# Recognition of a Peptidase C51 Domain by a Helical Minibinder

The target is a peptidase C51 domain-containing protein from Sphingobacteriaceae, and the binder is an 84-residue miniprotein.

Target sequence: MKTSQFIVSAAEWYNGRTEKTGNAGFHDPSFEKELKSVGWYKGLAWCAFFTKLIYTKAYASVPLSSVIRNRFNGGALATYNNAKADGILKVSDVPAVGAIAVWQHGSSSAGHVGIVKSFDLKTNTMHCIEGNTNASGSREGDQVAIKARTIKRARTASGLNLKGFILPIEL

Starting binder sequence: SIEDTARNFIPNSLRNFRRGQGTSPQVVSSRIAAAELLLQRIRDPEIRRLIRELIRALRRFRARPSDRNRRAIIRALERLVRAL

Modelled complex:
Amino acid sequence: MKTSQFIVSAAEWYNGRTEKTGNAGFHDPSFEKELKSVGWYKGLAWCAFFTKLIYTKAYASVPLSSVIRNRFNGGALATYNNAKADGILKVSDVPAVGAIAVWQHGSSSAGHVGIVKSFDLKTNTMHCIEGNTNASGSREGDQVAIKARTIKRARTASGLNLKGFILPIEL
Amino acid sequence: SIEDTARNFIPNSLRNFRRGQGTSPQVVSSRIAAAELLLQRIRDPEIRRLIRELIRALRRFRARPSDRNRRAIIRALERLVRAL
């Protein structure tokens, strides 16, 4: 099995996991324990901790696991900036299966991430497995879900603006 | 492929060390981990020897950062660029 296919399968396994009301942790205690193992704790945004968890699993048996542990974090943009600066995992403007799509909220330091399950350049659409989605803010029940996302679109002052993709290394 | 990984990682590391970038202990440790992955997967004995030289140079630099140890990393990376 390709590492990119494993990444997608591992992420998709969590589809439907939900956060408790009031950011009080997760209904699945095993999932909560796993997120804690990569640095999440109650109250933190968790989309980037979810992608860190999945990549930690993908590279658990090879030395690259320490790259994931040390250079990925709970910040979407910080993780992207580390990857781009380091040049260990390739950064690209083109989607790939198993890649981490990274968005910036407007021009802020806040961002969002998801794992590319599939994409179609002709329809300008990709499907991403995302943690902490439906974040109409404080509304509880945020979950792991598969979302259709536009690949190319104009930058906006207030919406999600695609920064690029962190590409997996095939083992 | 692992060769594609090497062809991305090795030139990027060379560029960074020539520019004096990405030299903190945390980033150097991540480069060592990536080099160790390459060593696990690449079979060519010459390339494997060069990767071991790179790992030794990275470890020396991490332990004692200096221009001498930085240049040793650059030389090891240059040899790898030529061999790949």

The site on the target combines nonpolar residues (Val62, Pro63, Leu64, Val67, Ile88, Ile169 and Leu171) with accessible backbone from Lys84 to Gly87, where a helix gives way to a loop. The binder meets it with its first two helices.

All structures and binding outcomes here are computed, and none comes from an experiment. Each trial modifies the baseline, the best design so far, and is compared with it.

## Trial 1: Position 31

The binder receives tyrosine in place of Arg31, a second-helix residue that hydrogen-bonds to the backbone of target Asp86. The substitution is predicted to diminish binding greatly and is discarded. No reliable binding arrangement emerges, which suggests that arginine's long, flexible hydrogen-bond donor helps position the binder.

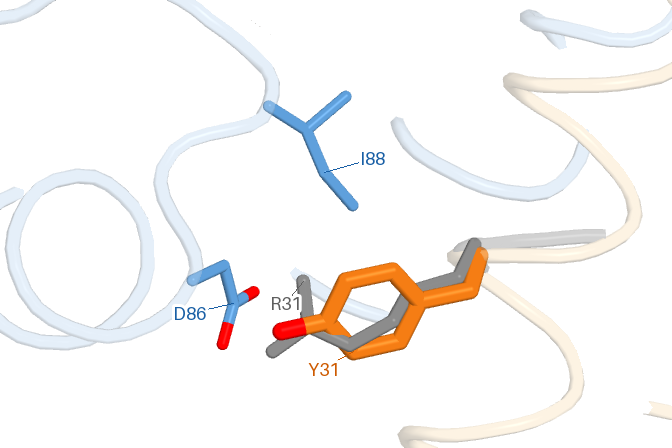
Tyrosine (orange) in place of Arg31 (gray), overlaid on the baseline pose beside target Asp86 and Ile88 (blue). In every panel, a dashed line is a polar contact in that particular model; only those that persist from model to model count as bonds in the text.

## Trial 2: Position 40

Isoleucine stands in place of Gln40, which rests against target Pro63 from the second helix. Predicted binding is essentially unchanged, so glutamine stays. Isoleucine touches target Val62 instead, while binder Asn12 loses its hydrogen bond to target Gly87; the gains and losses may cancel.

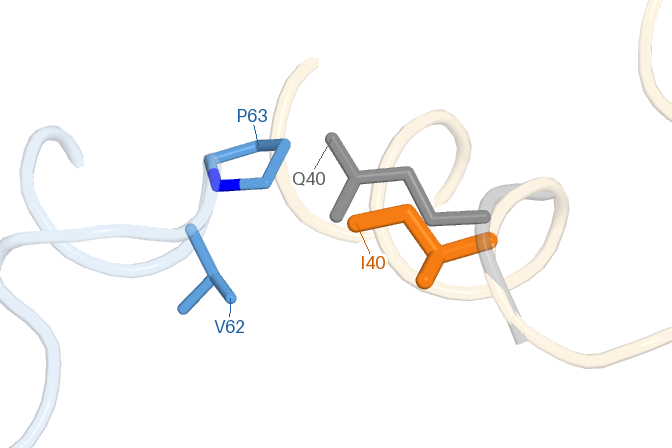
Isoleucine in place of Gln40, with target Val62 and Pro63.

## Trial 3: Position 40

This trial puts methionine in place of Gln40, again beside target Pro63. The variant comes out ahead in the prediction and becomes the baseline. Methionine keeps the proline contact, and its unbranched, nonpolar chain probably suits that ring better than a polar amide does.

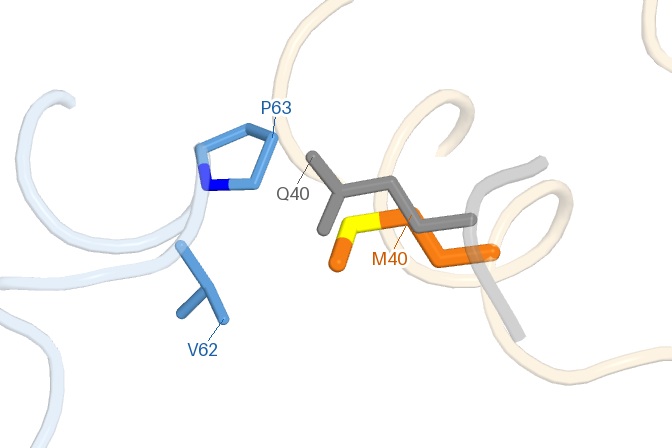
Methionine in place of Gln40, with target Val62 and Pro63.

## Trial 4: Position 16

The first helix takes tyrosine in place of Asn16, which hydrogen-bonds to the backbone of target Ala85. This is computed to be strongly unfavorable, and asparagine remains. Tyrosine only grazes Ala85, the bond from binder Asn12 to target Gly87 disappears, and binder Leu37 leaves target Leu171. The ring seems too bulky for a spot where a short amide reaches the backbone.

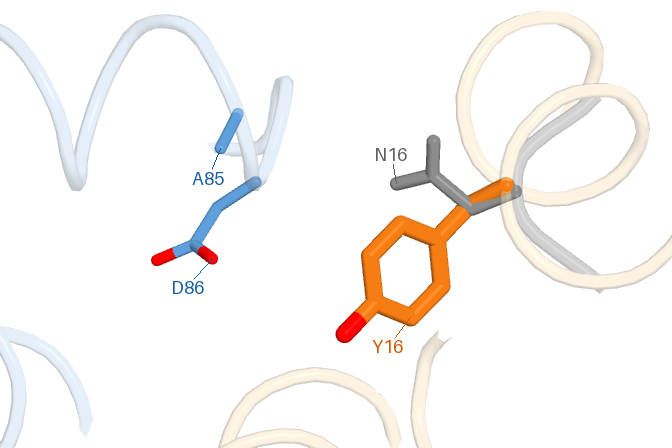
Tyrosine in place of Asn16, with target Ala85 and Asp86.

## Trial 5: Positions 8 and 33

Glutamine in place of Asn8 accompanies lysine in place of Ala33. In the baseline, first-helix Asn8 bonds to the target's Gly87 backbone and touches its Lys90, while second-helix Ala33 lies against target Pro63. The variant is predicted to bind more weakly and is dropped. The binder docks differently, with Gln8 lacking a stable partner and Lys33 bonding to the backbone of target Arg139. Either substitution could cause the move.

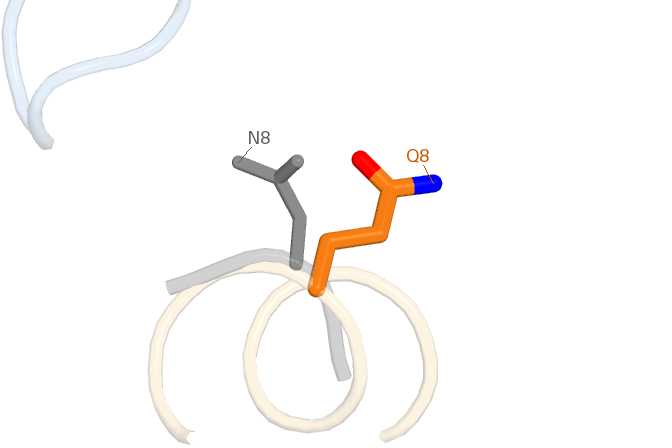
Glutamine in place of Asn8, with the baseline binder overlaid on the new pose and no target residue near enough to draw.

## Trial 6: Position 33

Leucine in place of Ala33 enlarges the side chain facing target Pro63. The design falls far behind in the prediction, leaving the baseline as it is. The binder can no longer be placed with confidence, perhaps because only a small residue lets the helix approach closely here.

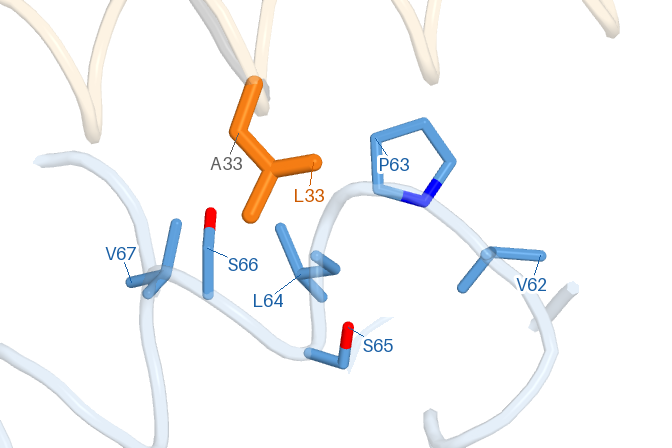
Leucine in place of Ala33, overlaid on the baseline pose beside target Val62 through Val67.

## Trial 7: Position 9

The first helix carries leucine in place of Phe9, whose ring lies on target Ile88. Binding is predicted to be much weaker, so phenylalanine stays. Leucine still meets Ile88, and binder Val27 gains contact with target Arg71. These contacts do not explain the loss, though the broader ring may cover Ile88 more fully.

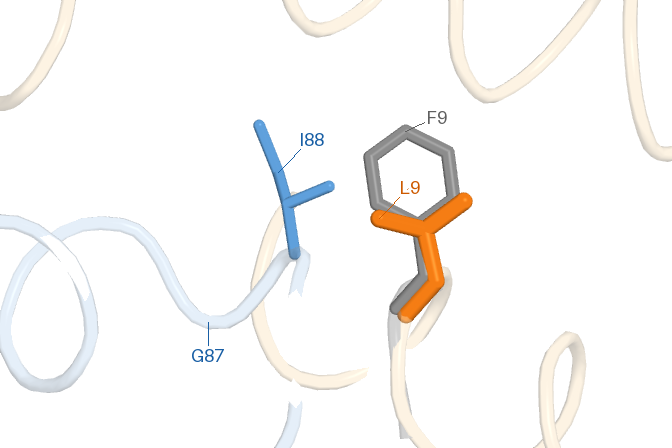
Leucine in place of Phe9, with target Gly87 and Ile88.

## Trial 8: Positions 12 and 30

Histidine in place of Asn12 comes with alanine in place of Ser30. First-helix Asn12 touches target Gly87 and bonds to its backbone; second-helix Ser30 only brushes target Val67, Asn70, Arg71 and Ile88. The pair is predicted to boost binding, and both enter the baseline. His12 bonds to the target's Ala85 backbone and lies along its Asp86 and Gly87, while Ala30 settles against target Arg71. Closer packing at either position could account for the gain.

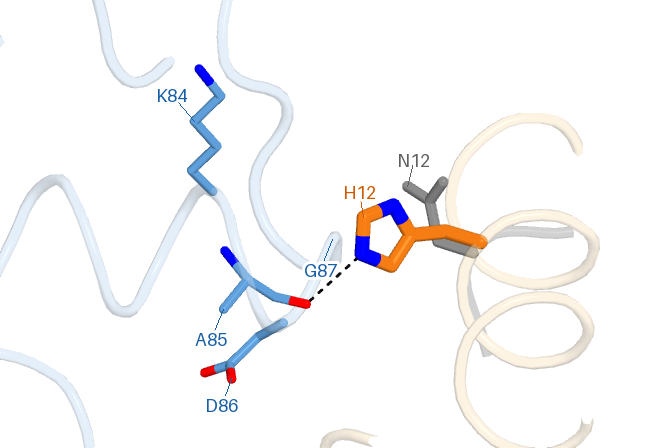
Histidine in place of Asn12, with target Lys84 through Gly87.

## Trial 9: Position 33

Isoleucine goes in place of Ala33, the neighbor of target Pro63. The change is computed to be highly unfavorable and is not kept. Isoleucine touches target Pro63 and Val67, and some contacts form elsewhere, but binder Gln26, Glu36 and Leu37 part from target Arg71, Pro63 and Val62, respectively. As with leucine, extra bulk probably disturbs the seating of the helix.

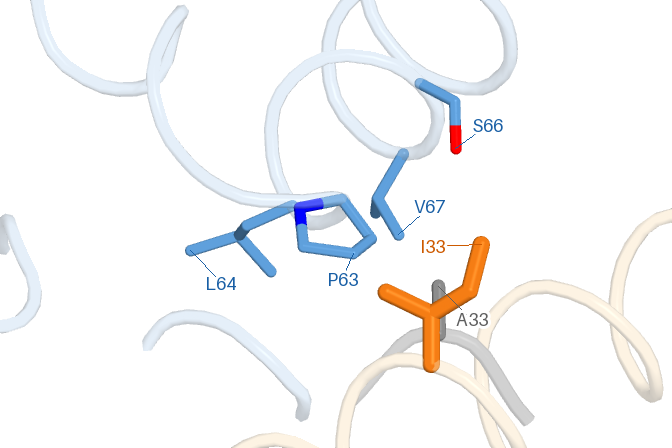
Isoleucine in place of Ala33, with target Pro63, Leu64, Ser66 and Val67.

## Trial 10: Positions 5 and 8

The first helix receives leucine in place of Thr5, which touches target Ile169, and valine in place of Asn8, the partner of target Gly87 and Lys90. Together they are predicted to diminish binding sharply, and neither is retained. Leu5 reaches target Ile88 as well as Ile169, but Val8 scarcely meets Gly87 or Lys90, and binder Arg41 leaves target Leu171. Poor reach at position 8 is plausible, although the effects cannot be separated.

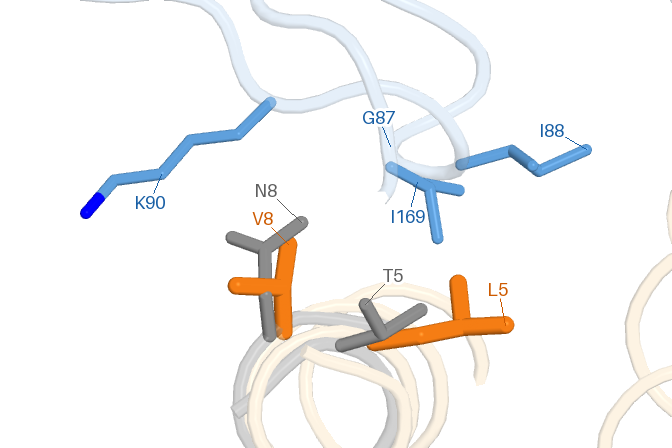
Leucine in place of Thr5 and valine in place of Asn8, with target Gly87, Ile88, Lys90 and Ile169.

## Trial 11: Positions 33 and 37

Glutamate in place of Ala33, beside target Pro63, joins valine in place of Leu37, which nestles among target Val62, Leu64, Ile169 and Leu171. This variant comes out far behind in the prediction and is set aside. Glu33 hydrogen-bonds to target Ser66 and Val67, but Val37 reaches only target Pro63 and Leu64. The new bonds may not repay the cost of crowding a charge into the interface, shortening the leucine, or both.

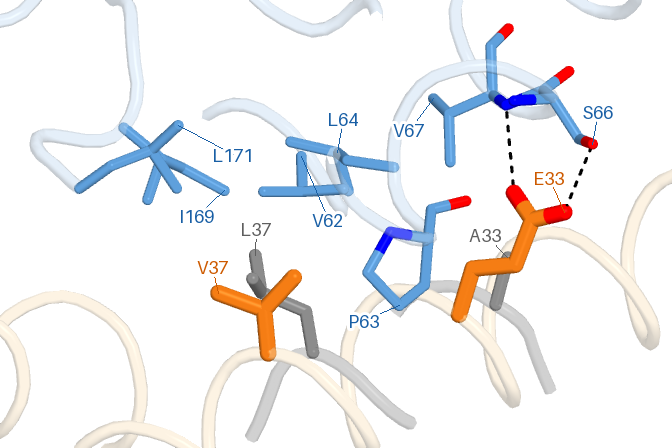
Glutamate in place of Ala33 and valine in place of Leu37, with target residues including Pro63, Leu64, Ser66 and Val67.

## Trial 12: Position 12

Glutamine appears in place of His12, which bonds to the target's Ala85 backbone and touches its Asp86 and Gly87. The design is predicted to bind more weakly, so histidine remains. Glutamine preserves the bond but loses the Asp86 contact, and binder Gln26 and Leu37 separate from target Arg71 and Leu171, respectively. The ring's shape apparently contributes something beyond hydrogen bonding.

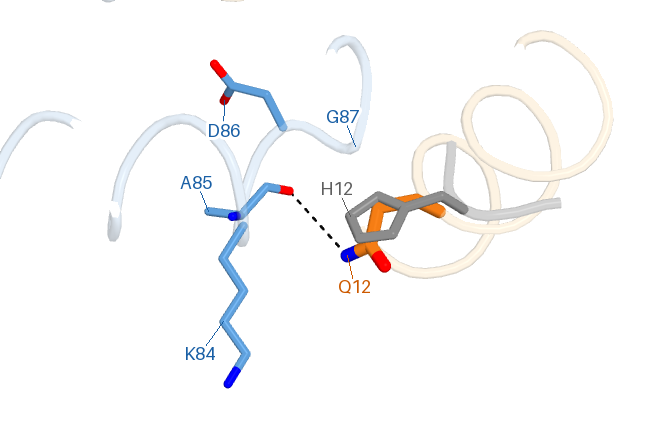
Glutamine in place of His12, with target Lys84 through Gly87.

## Trial 13: Position 36

The second helix takes leucine in place of Glu36, which leans on target Pro63. Predicted binding diminishes greatly, and the baseline stands. Leucine touches the same proline, so the contacts leave this result unexplained; glutamate's charge or polarity may matter.

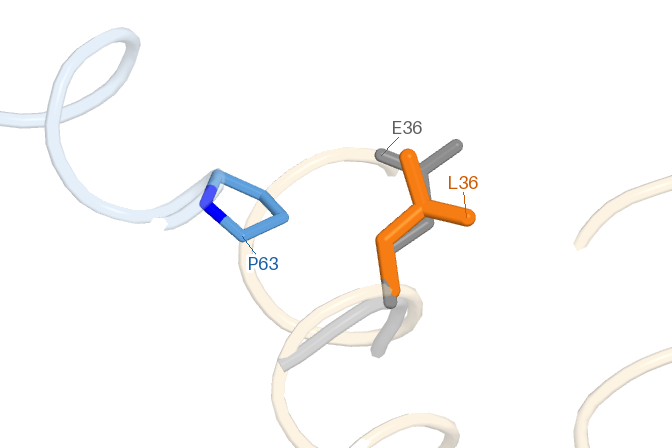
Leucine in place of Glu36, with target Pro63.

## Trial 14: Positions 27 and 40

Tyrosine in place of Val27 is paired with phenylalanine in place of Met40, both on the second helix. Val27 skims target Arg71 and Asp86, while Met40 rests on target Pro63. The combination is computed to be very unfavorable and is discarded. Tyr27 meets Asp86 and Phe40 shifts to target Val62, but binder Asn16 and Gln26 lose their bonds to the target backbone. One or both rings may push the helices out of position.

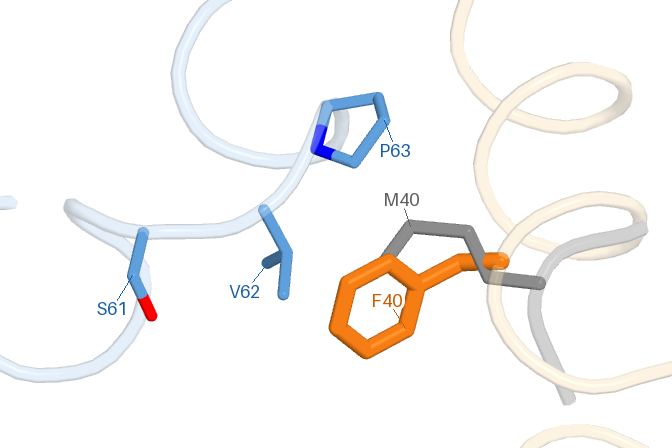
Phenylalanine in place of Met40, with target Ser61, Val62 and Pro63.

## Trial 15: Position 8

Tyrosine goes in place of Asn8, which bonds to the target's Gly87 backbone and touches its Lys90. The variant is predicted to bind more tightly and becomes the baseline. Tyrosine gives up the bond but lies against both residues. Binder His12 meanwhile leaves target Asp86 and moves its backbone bond from target Ala85 to Lys84. The broad ring probably offers packing that glutamine and valine did not provide in their paired trials.

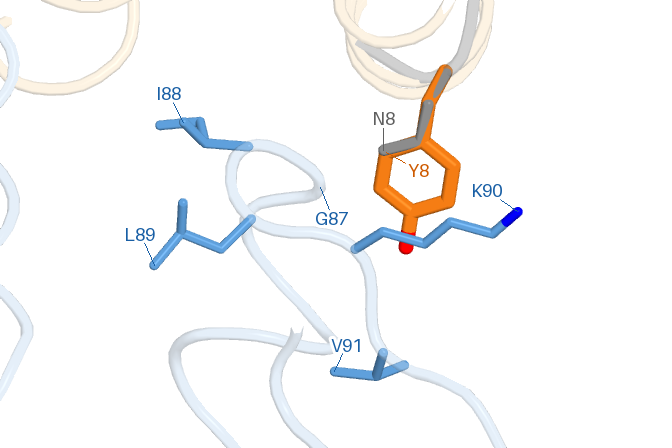
Tyrosine in place of Asn8, with target Gly87 through Val91.

## What the predictions favor

The best design carries Tyr8, His12, Ala30 and Met40. It is predicted to bind far more tightly than the starting binder, with a confidently modelled interface.

Final binder sequence: SIEDTARYFIPHSLRNFRRGQGTSPQVVSARIAAAELLLMRIRDPEIRRLIRELIRALRRFRARPSDRNRRAIIRALERLVRAL

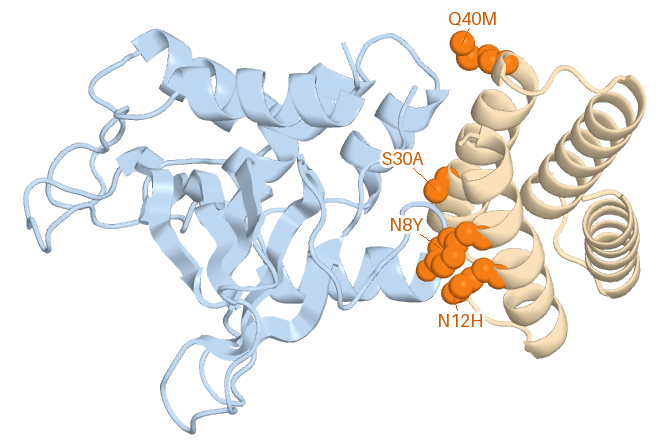
The final complex, with the target pale blue, the binder pale orange and the substituted side chains as orange spheres.

Around the target's stretch from Lys84 to Lys90, the predictions favor rings at binder positions 8, 9 and 12, as tyrosine, phenylalanine and histidine. They also favor keeping binder Asn16 and Arg31 as hydrogen-bond donors to the target backbone, a role tyrosine fills at neither position.

Around target Pro63, they favor a small alanine at binder position 33, a polar glutamate at 36 and a flexible, nonpolar methionine at 40. Leucine at 37 spans the nonpolar patch and alanine at 30 fits against target Arg71, though both positions were varied only in paired substitutions. The main things to avoid are bulk at 33, leucine at 9 or 36, and new contacts that come at the expense of the surrounding fit.